# Designing a minibinder against a VapC9 PIN-like protein

An arginine on one helix of the target lies at the heart of this site, with side chains from two binder helices gathered around it. The target is a VapC9 PIN-like domain-containing protein from a Candidatus Woesearchaeota archaeon, and the binder has 66 residues. All structures and binding effects here come from computation, not from measurement.

Target sequence: MKRIILDTNTLLIPSQCRVDIFSELERVCLFPFEVFTISQAIKELGIILGSGKGKDHRAAALAIAMVKRSNIGIADSPPSLDADKALLAVGKEKDTIIATQDQELKRMLKKQGTPVITLRSKKYFILLNAPW

Starting binder: DDELEEDAELLLRMFPGSRFGPMAERLVRDFRRRAPEMRRRGESEEAVSDLLNGALTRFVAPLLAN

Computed backbone of the complex, before any changes:
């Protein structure tokens, strides 16, 4: 069973890009998987909700609603680490795939051998760094 | 603004059959009733956006408390 860990910006994709991320995960993940995020991502969404205006506010609210109302779990992560470092730490665990658009995070995940899901052309997911 | 309607529709699609579906339906129904009235009165798109933002904030606020 693979674990797909979504970062904050990936949780914002449905509202920002109008992409059904669950349909895209089903299309690219030809293996059993469960979907998670980390508590740091929820905290970041809360900050955007509290300080955001217009569409950024709605995007954060819709992302929080999605996490709390969908089959998205919260993966254990070191609570003292910021979101990017937490994703790197969690990404070292077996059967873990990180979903992110951040180029620096993708570079670091590749260096440590972690598979990555990322959005291409604001339209579809691709799976990178998978040994299989 | 189609963006506001798209965001409202996204909320409705997230939770068919969940216990929060009726709450999302009520939120969107109230927005769809009030936004055209606001626009006919000449209220700005910012005011209509604030209506939806406030409703969404109230929808998710209990979730953050848990």
């Amino acid at each position: 069973m693979k674990r797909i860990i979504l970062d904050t910006n990936t949780l914002l994709i449905p509202s920002q890009c109008r992409v059904d991320i669950f349909s895209e995960l089903e299309r690219v993940c030809l293996f059993p998987f469960e979907v998670f995020t980390i508590s740091q991502a929820i905290k970041e969404l809360g900050i955007i909700l509290g300080s955001g205006k217009g569409k950024d506010h709605r995007a954060a609210a819709l992302a929080i609603a999605m996490v709390k109302r969908s089959n998205i779990g919260i993966a254990d992560s070191p609570p003292s680490l910021d979101a990017d470092k937490a994703l790197l730490a969690v990404g070292k665990e077996k059967d873990t795939i990180i979903a992110t658009q951040d180029q620096e995070l993708k570079r670091m995940l590749k260096k440590q051998g972690t598979p990555v899901i990322t959005l291409r052309s604001k339209k579809y997911f691709i799976l990178l760094n998978a040994p299989w | 603004d189609d963006e506001l309607e798209e965001d409202a529709e996204l909320l409705l699609r997230m939770f068919p059959g969940s216990r929060f579906g009726p709450m999302a339906e009520r939120l969107v129904r109230d927005f769809r009733r009030r936004a055209p009235e606001m626009r006919r009165r000449g209220e700005s798109e910012e005011a209509v956006s604030d209506l939806l933002n406030g409703a969404l904030t109230r929808f998710v606020a209990p979730l953050l408390a848990n």

That arginine is the target's R58. The binder's helix 1 runs from the target's R18 past R58 and L62 to R69, while helix 3 meets the target's H57, R58, A61 and I64. Each trial changes the baseline, meaning the best design so far, and is compared with it.

## Helix 1 and the binder's tail

Do E6A and N66Q together make this a weaker binder? No, a stronger one is predicted, and both changes enter the baseline. In helix 1, E6 forms a salt bridge with the target's R18, whereas alanine only grazes it. Neither residue at the terminal position 66 holds a steady contact. The salt bridge appears dispensable, but the contacts do not explain the gain.

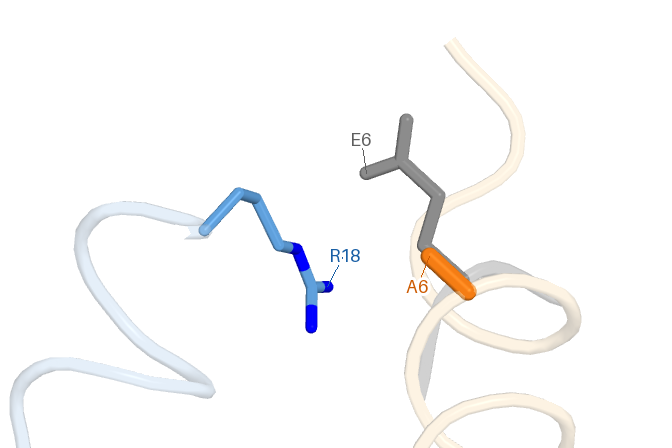
E6A beside the target's R18, with the old side chain gray, the new one orange and the target blue, as in every close-up. In every panel, a dashed line is a polar contact in that particular model; a bond that most other predictions lack is treated as absent in the text.

Is the L11F variant going to bind worse? Yes, in the model, so leucine stays. L11 rests against the target's L62, and phenylalanine reaches A65 as well. Meanwhile the binder's N53 loses a backbone hydrogen bond to the target's H57. The larger ring may shift how the helices sit.

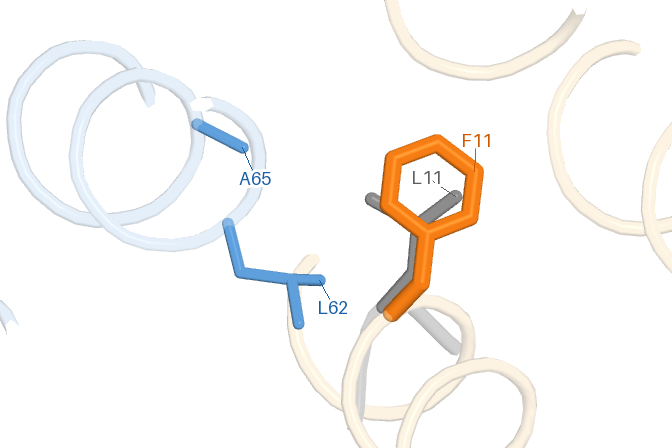
L11F with the target's L62 and A65.

Does R13W leave binding intact? No, it is predicted to impair binding and is dropped. This helix 1 arginine only brushes the target's R69, and tryptophan only brushes the target's D20. Such faint contacts leave the loss unexplained.

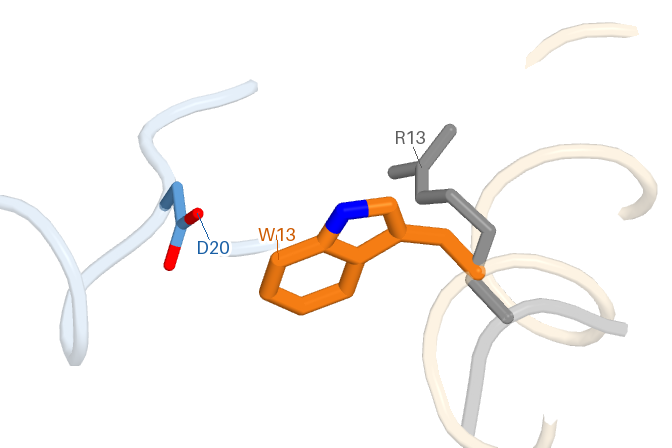
R13W with the target's D20.

## The nonpolar face and its supporting helices

What does P62V do to affinity? Predicted affinity increases, and valine joins the baseline. Neither side chain makes steady contact with the target from this spot in helix 3. Elsewhere, the binder's D7 gains a hydrogen bond to the target's S15, and the binder's P16 and S18 engage R69. Proline disrupts helical hydrogen bonding, so removing it may help the binder settle.

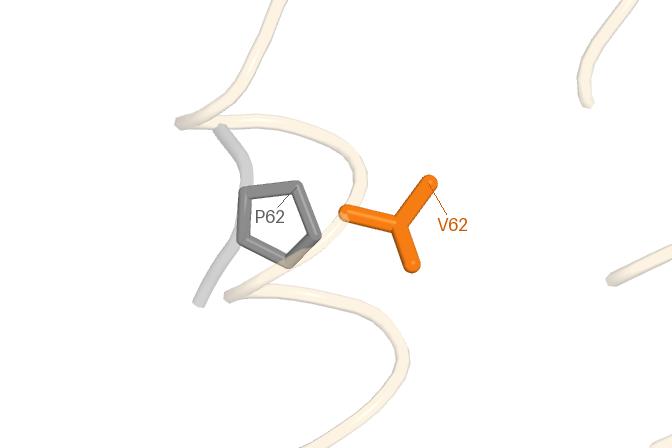
P62V, with no target residue near enough to draw.

How is binding affected by D7Y, L10Y and F15D? Very negatively, in the prediction, and all three are rejected. In the baseline, D7 forms salt bridges with the target's R18 and R58, L10 lies against P14 and S15, and F15 covers A65 and R69. The variant has no reliable placement on the target. Lost charge pairing, crowding and an acid on a nonpolar patch are all plausible causes.

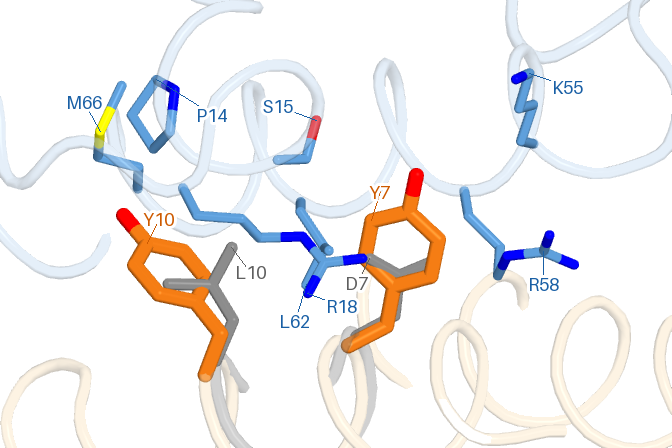
D7Y and L10Y with the target's P14, S15, R18, K55, R58, L62 and M66.

Is F20M an improvement over the baseline? Yes, a predicted improvement, and it is kept. Neither residue at this helix 2 position now touches the target steadily, and the binder's L64 loses contact with the target's K68. Flexible methionine may suit the binder's own packing, though the interface offers no explanation.

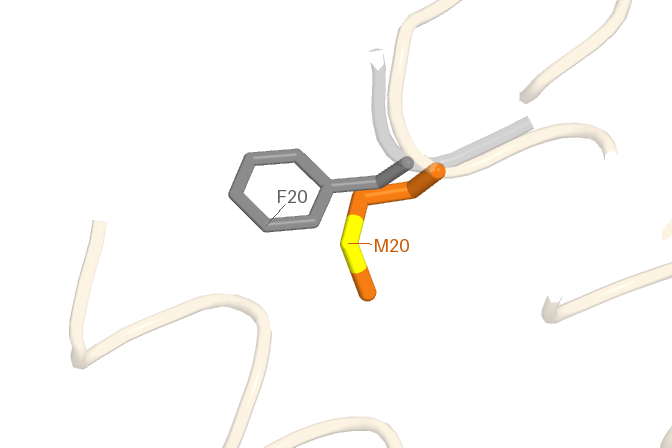
F20M, with no target residue within drawing range.

## The contacts with the target's R18, H57 and R69

Might E3D weaken the binder? No, it is modelled as equivalent, so E3 stays for now. Near the start of helix 1, E3 makes a backbone hydrogen bond to the target's R18. The shorter aspartate keeps the charge but only skims R18 and R58, suggesting that little depends on this bond.

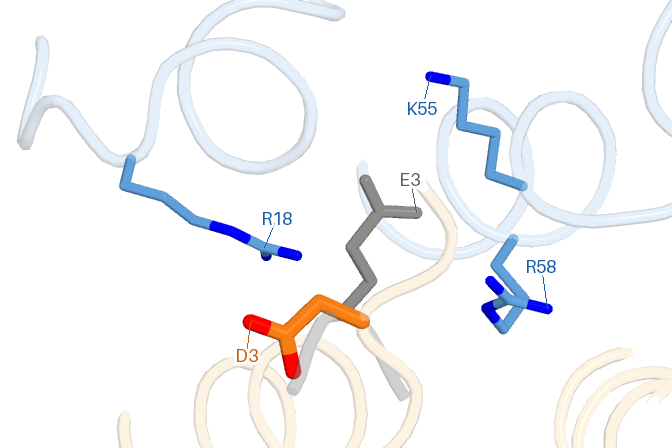
E3D with the target's R18, K55 and R58.

Will the variant with P36A and T57D bind worse? Yes, far worse by prediction, and it is discarded. P36 in helix 2 has no steady target contact, while T57 in helix 3 hydrogen-bonds to the target's H57. The variant yields no trustworthy complex, so this trial cannot separate an effect on the fold from one at the interface.

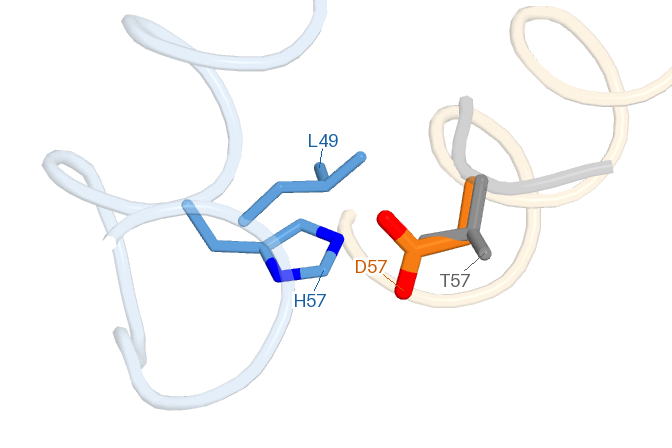
T57D laid onto the earlier design's pose, with the target's L49 and H57.

Does binding survive F15L intact? No, computed binding suffers badly, and F15 stays. The phenylalanine spans the target's A65 and R69, but leucine reaches only R69. New contacts from the binder's L63 and L64 do not compensate. A broad ring probably covers the small alanine and lies along the arginine better than a branched chain can.

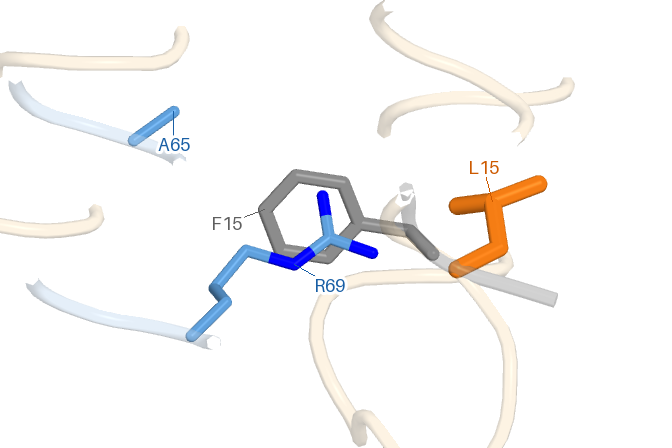
F15L with the target's A65 and R69.

What is the effect of M14L on affinity? None is discernible in the model, and M14 remains. This helix 1 methionine touches the target's L62, A65 and M66. Leucine retains only M66 among these, along with the backbone hydrogen bond to R69. Nonpolar character may matter more here than reach.

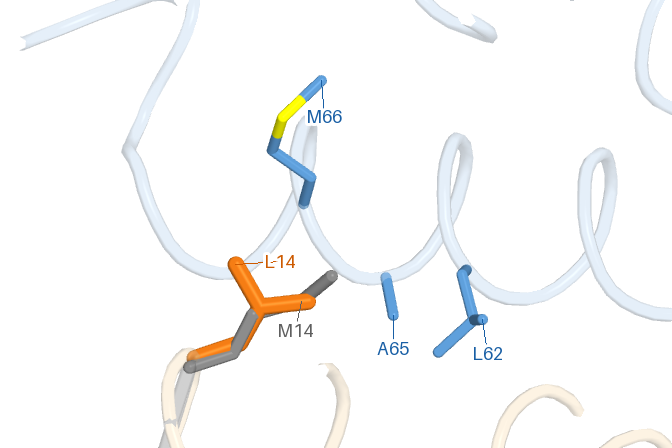
M14L with the target's L62, A65 and M66.

## Helix 3 and the edges of the site

How does binding respond to E3D, L52V and N53D? The prediction is strongly negative, so the baseline stands. D3 keeps the backbone bond to the target's R18, and V52 still touches R58. The binder's N53 hydrogen-bonds to the target's G54, H57 and R58, but aspartate keeps only the bond to G54. The binder's S49 also loses its bond to R58. Since E3D alone is neutral, the helix 3 changes are the likelier cause, despite offering R58 an opposite charge.

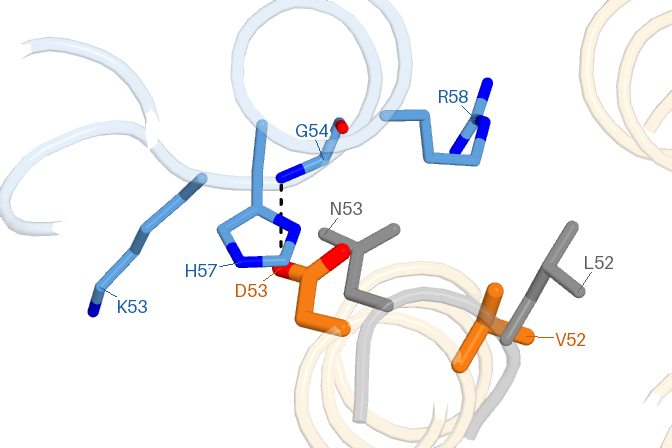
N53D and L52V with the target's K53, G54, H57 and R58.

Do E3D, P16A and T57D improve on the baseline? Yes, the model favors them, and all three carry forward. Position 3 keeps its backbone bond to the target's R18, and loop position 16 still only grazes R69. The binder's D57 preserves threonine's hydrogen bond to the target's H57 and also nestles against it, a reasonable pairing of acid and histidine. The binder's M14 packs against the target's R69 instead of L62, while D7 and N53 each lose a hydrogen bond. No single change can claim the gain, but T57D is evidently tolerable here, which casts suspicion on P36A in the earlier pair.

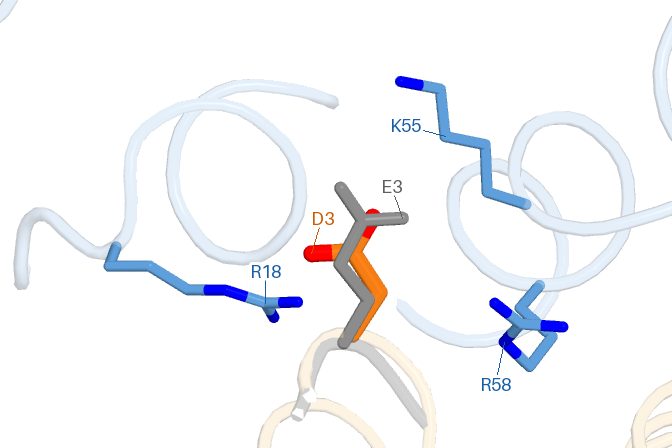
E3D in this variant, with the target's R18, K55 and R58.

Could E46W make the binder weaker? No, just equivalent in the prediction, and it is not adopted. E46 in helix 3 has no steady target contact, while tryptophan leans on the target's K53. This extra contact at the rim seems to add little.

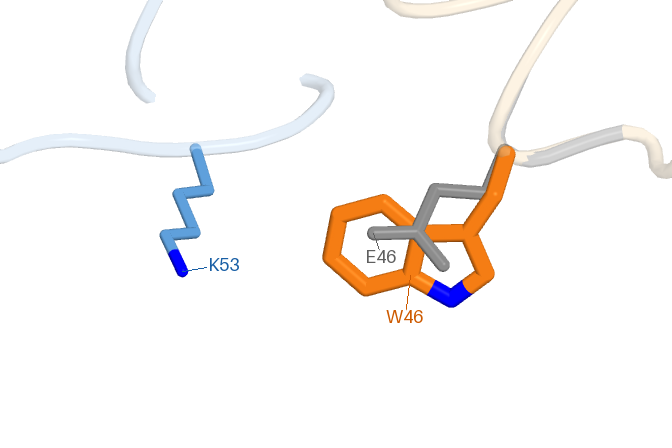
E46W with the target's K53.

Are E46T and N53F going to worsen binding? Yes, a large loss is predicted, and neither is kept. Position 46 remains out of contact. Phenylalanine at 53 gives up asparagine's hydrogen bonds to the target's G54 and R58 and lies against R58, A61 and L62. The binder's D7 stops packing against R58, and S49 loses its bond to it. The ring may disturb the arginine's surroundings, though this trial does not isolate it.

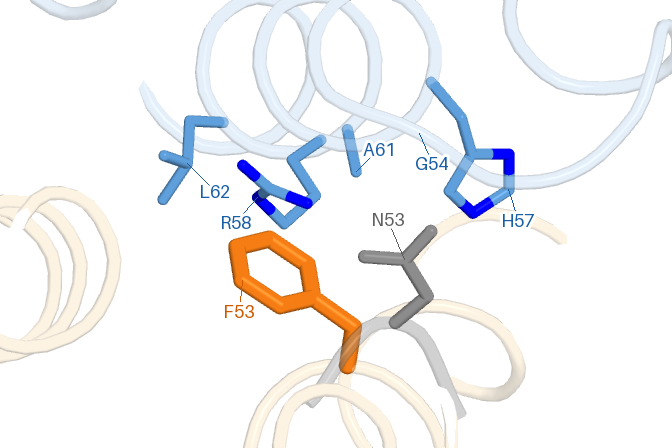
N53F with the target's G54, H57, R58, A61 and L62.

Do A16D and E46H leave binding intact? Yes, modelled binding is essentially untouched, and the baseline stays. Like alanine, aspartate at 16 hardly meets the target's R69, and histidine at 46 finds no steady partner. Both positions seem too peripheral for charge to count.

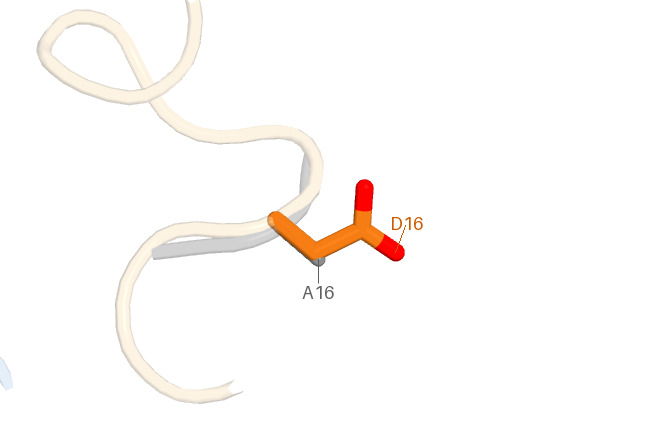
A16D, with no target residue close enough to show.

What effect do N53G and L63F have on affinity? No clear one is predicted, so neither is adopted. Glycine loses asparagine's hydrogen bonds and only brushes the target's H57 and R58. At the end of helix 3, phenylalanine keeps leucine's contacts with the target's A65 and K68, adding R69 and a backbone bond to K68. A gain there may offset a loss at 53, or removing the asparagine may simply cost little.

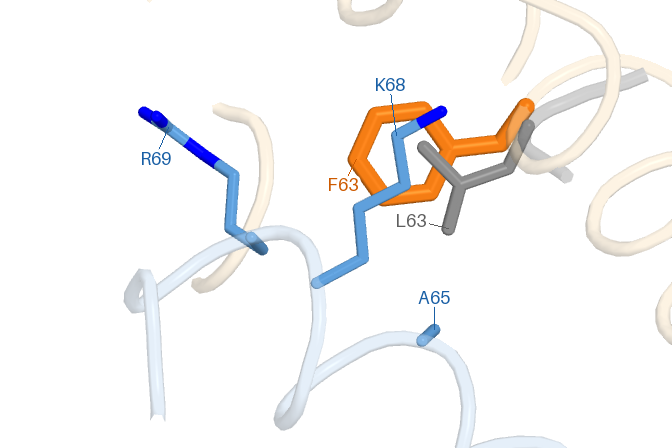
L63F with the target's A65, K68 and R69.

## Helix 1 and the following loop

How do L10P and L11W affect binding? Very negatively, by computation, and both are rejected. The two leucines share the target's L62, with L10 also covering P14 and S15. The variant finds no dependable pose. Proline could break helix 1, and tryptophan could crowd a position where phenylalanine already fares worse.

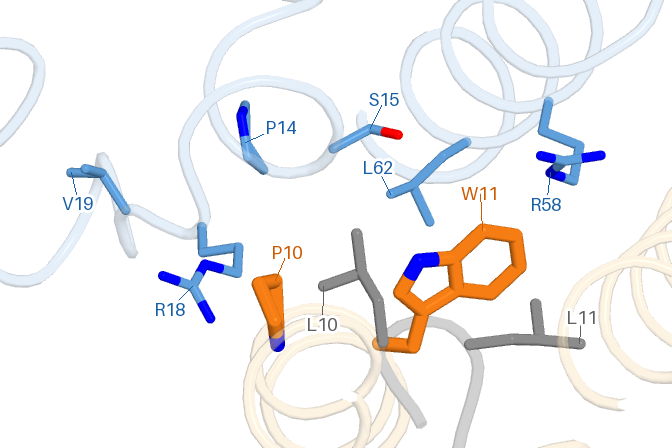
L10P and L11W with the target's P14, S15, R18, V19, R58 and L62.

Are D3E and A16E an improvement over the baseline? No, they are predicted to be on par and are left out. Either acid at 3 makes the backbone bond to the target's R18, which needs no particular side chain. Glutamate at 16 remains at the fringe of R69, and the binder's S18 loses contact with that arginine without apparent cost.

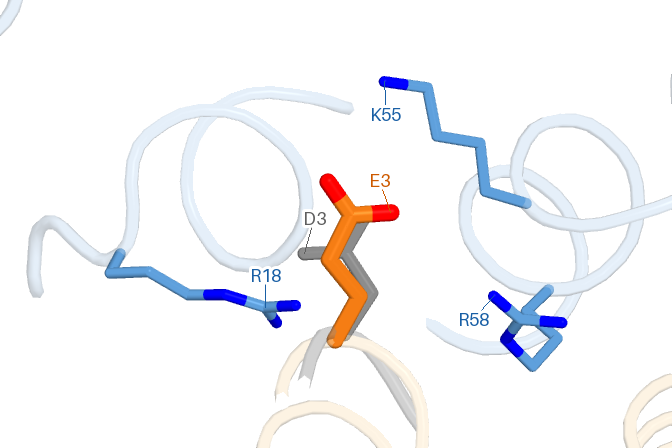
D3E with the target's R18, K55 and R58.

Would D3Q give a weaker binder? No, an equivalent one is expected, and D3 stays. Glutamine loses the backbone bond and only skims the target's S15, R18, K55 and R58, while the binder's D7 regains its bond to S15. A negative charge at position 3 appears optional.

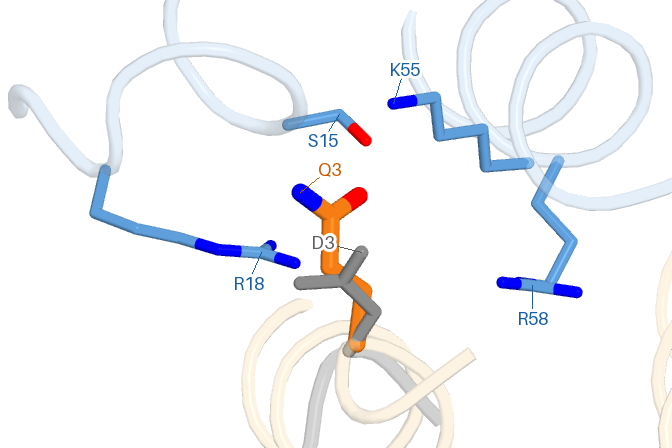
D3Q with the target's S15, R18, K55 and R58.

## The whole interface

The best design carries E3D, E6A, P16A, F20M, T57D, P62V and N66Q. It is predicted to bind far better than the starting design, with a confidently modelled interface.

Final binder: DDDLEADAELLLRMFAGSRMGPMAERLVRDFRRRAPEMRRRGESEEAVSDLLNGALDRFVAVLLAQ

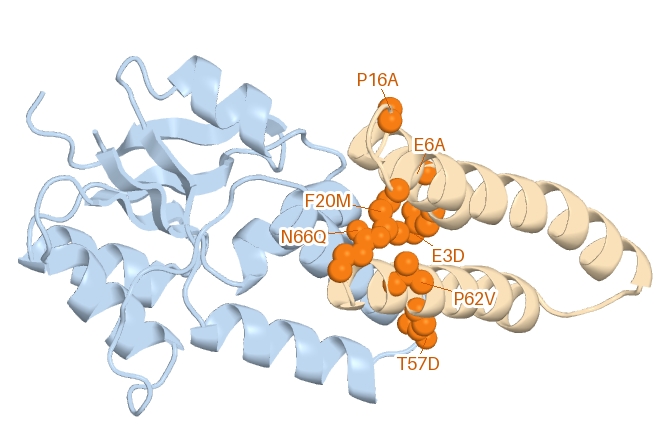
The final complex, with the target pale blue, the binder pale orange and the side chains that differ from the start as orange spheres.

The predictions favor a binder that surrounds the target's R58, with an acid at 7 that also reaches R18, leucines at 4, 52 and 56, and hydrogen bonds from S49 and N53. The binder's D57 suits the target's H57. Along the nonpolar face, they favor leucines at 10 and 11 against the target's L62, methionine or leucine at 14, and above all phenylalanine at 15 over A65 and R69. The binder's V60, L63 and L64 complete that face.

Positions 3, 16 and 46 tolerate varied side chains, and replacing P62 and F20 helps even without direct contact. The predictions argue against a ring at 11, tryptophan at 13 and leucine at 15. On the weaker evidence of combined changes, they also discourage tyrosine at 7, tyrosine or proline at 10, aspartate or phenylalanine at 53, and replacing P36.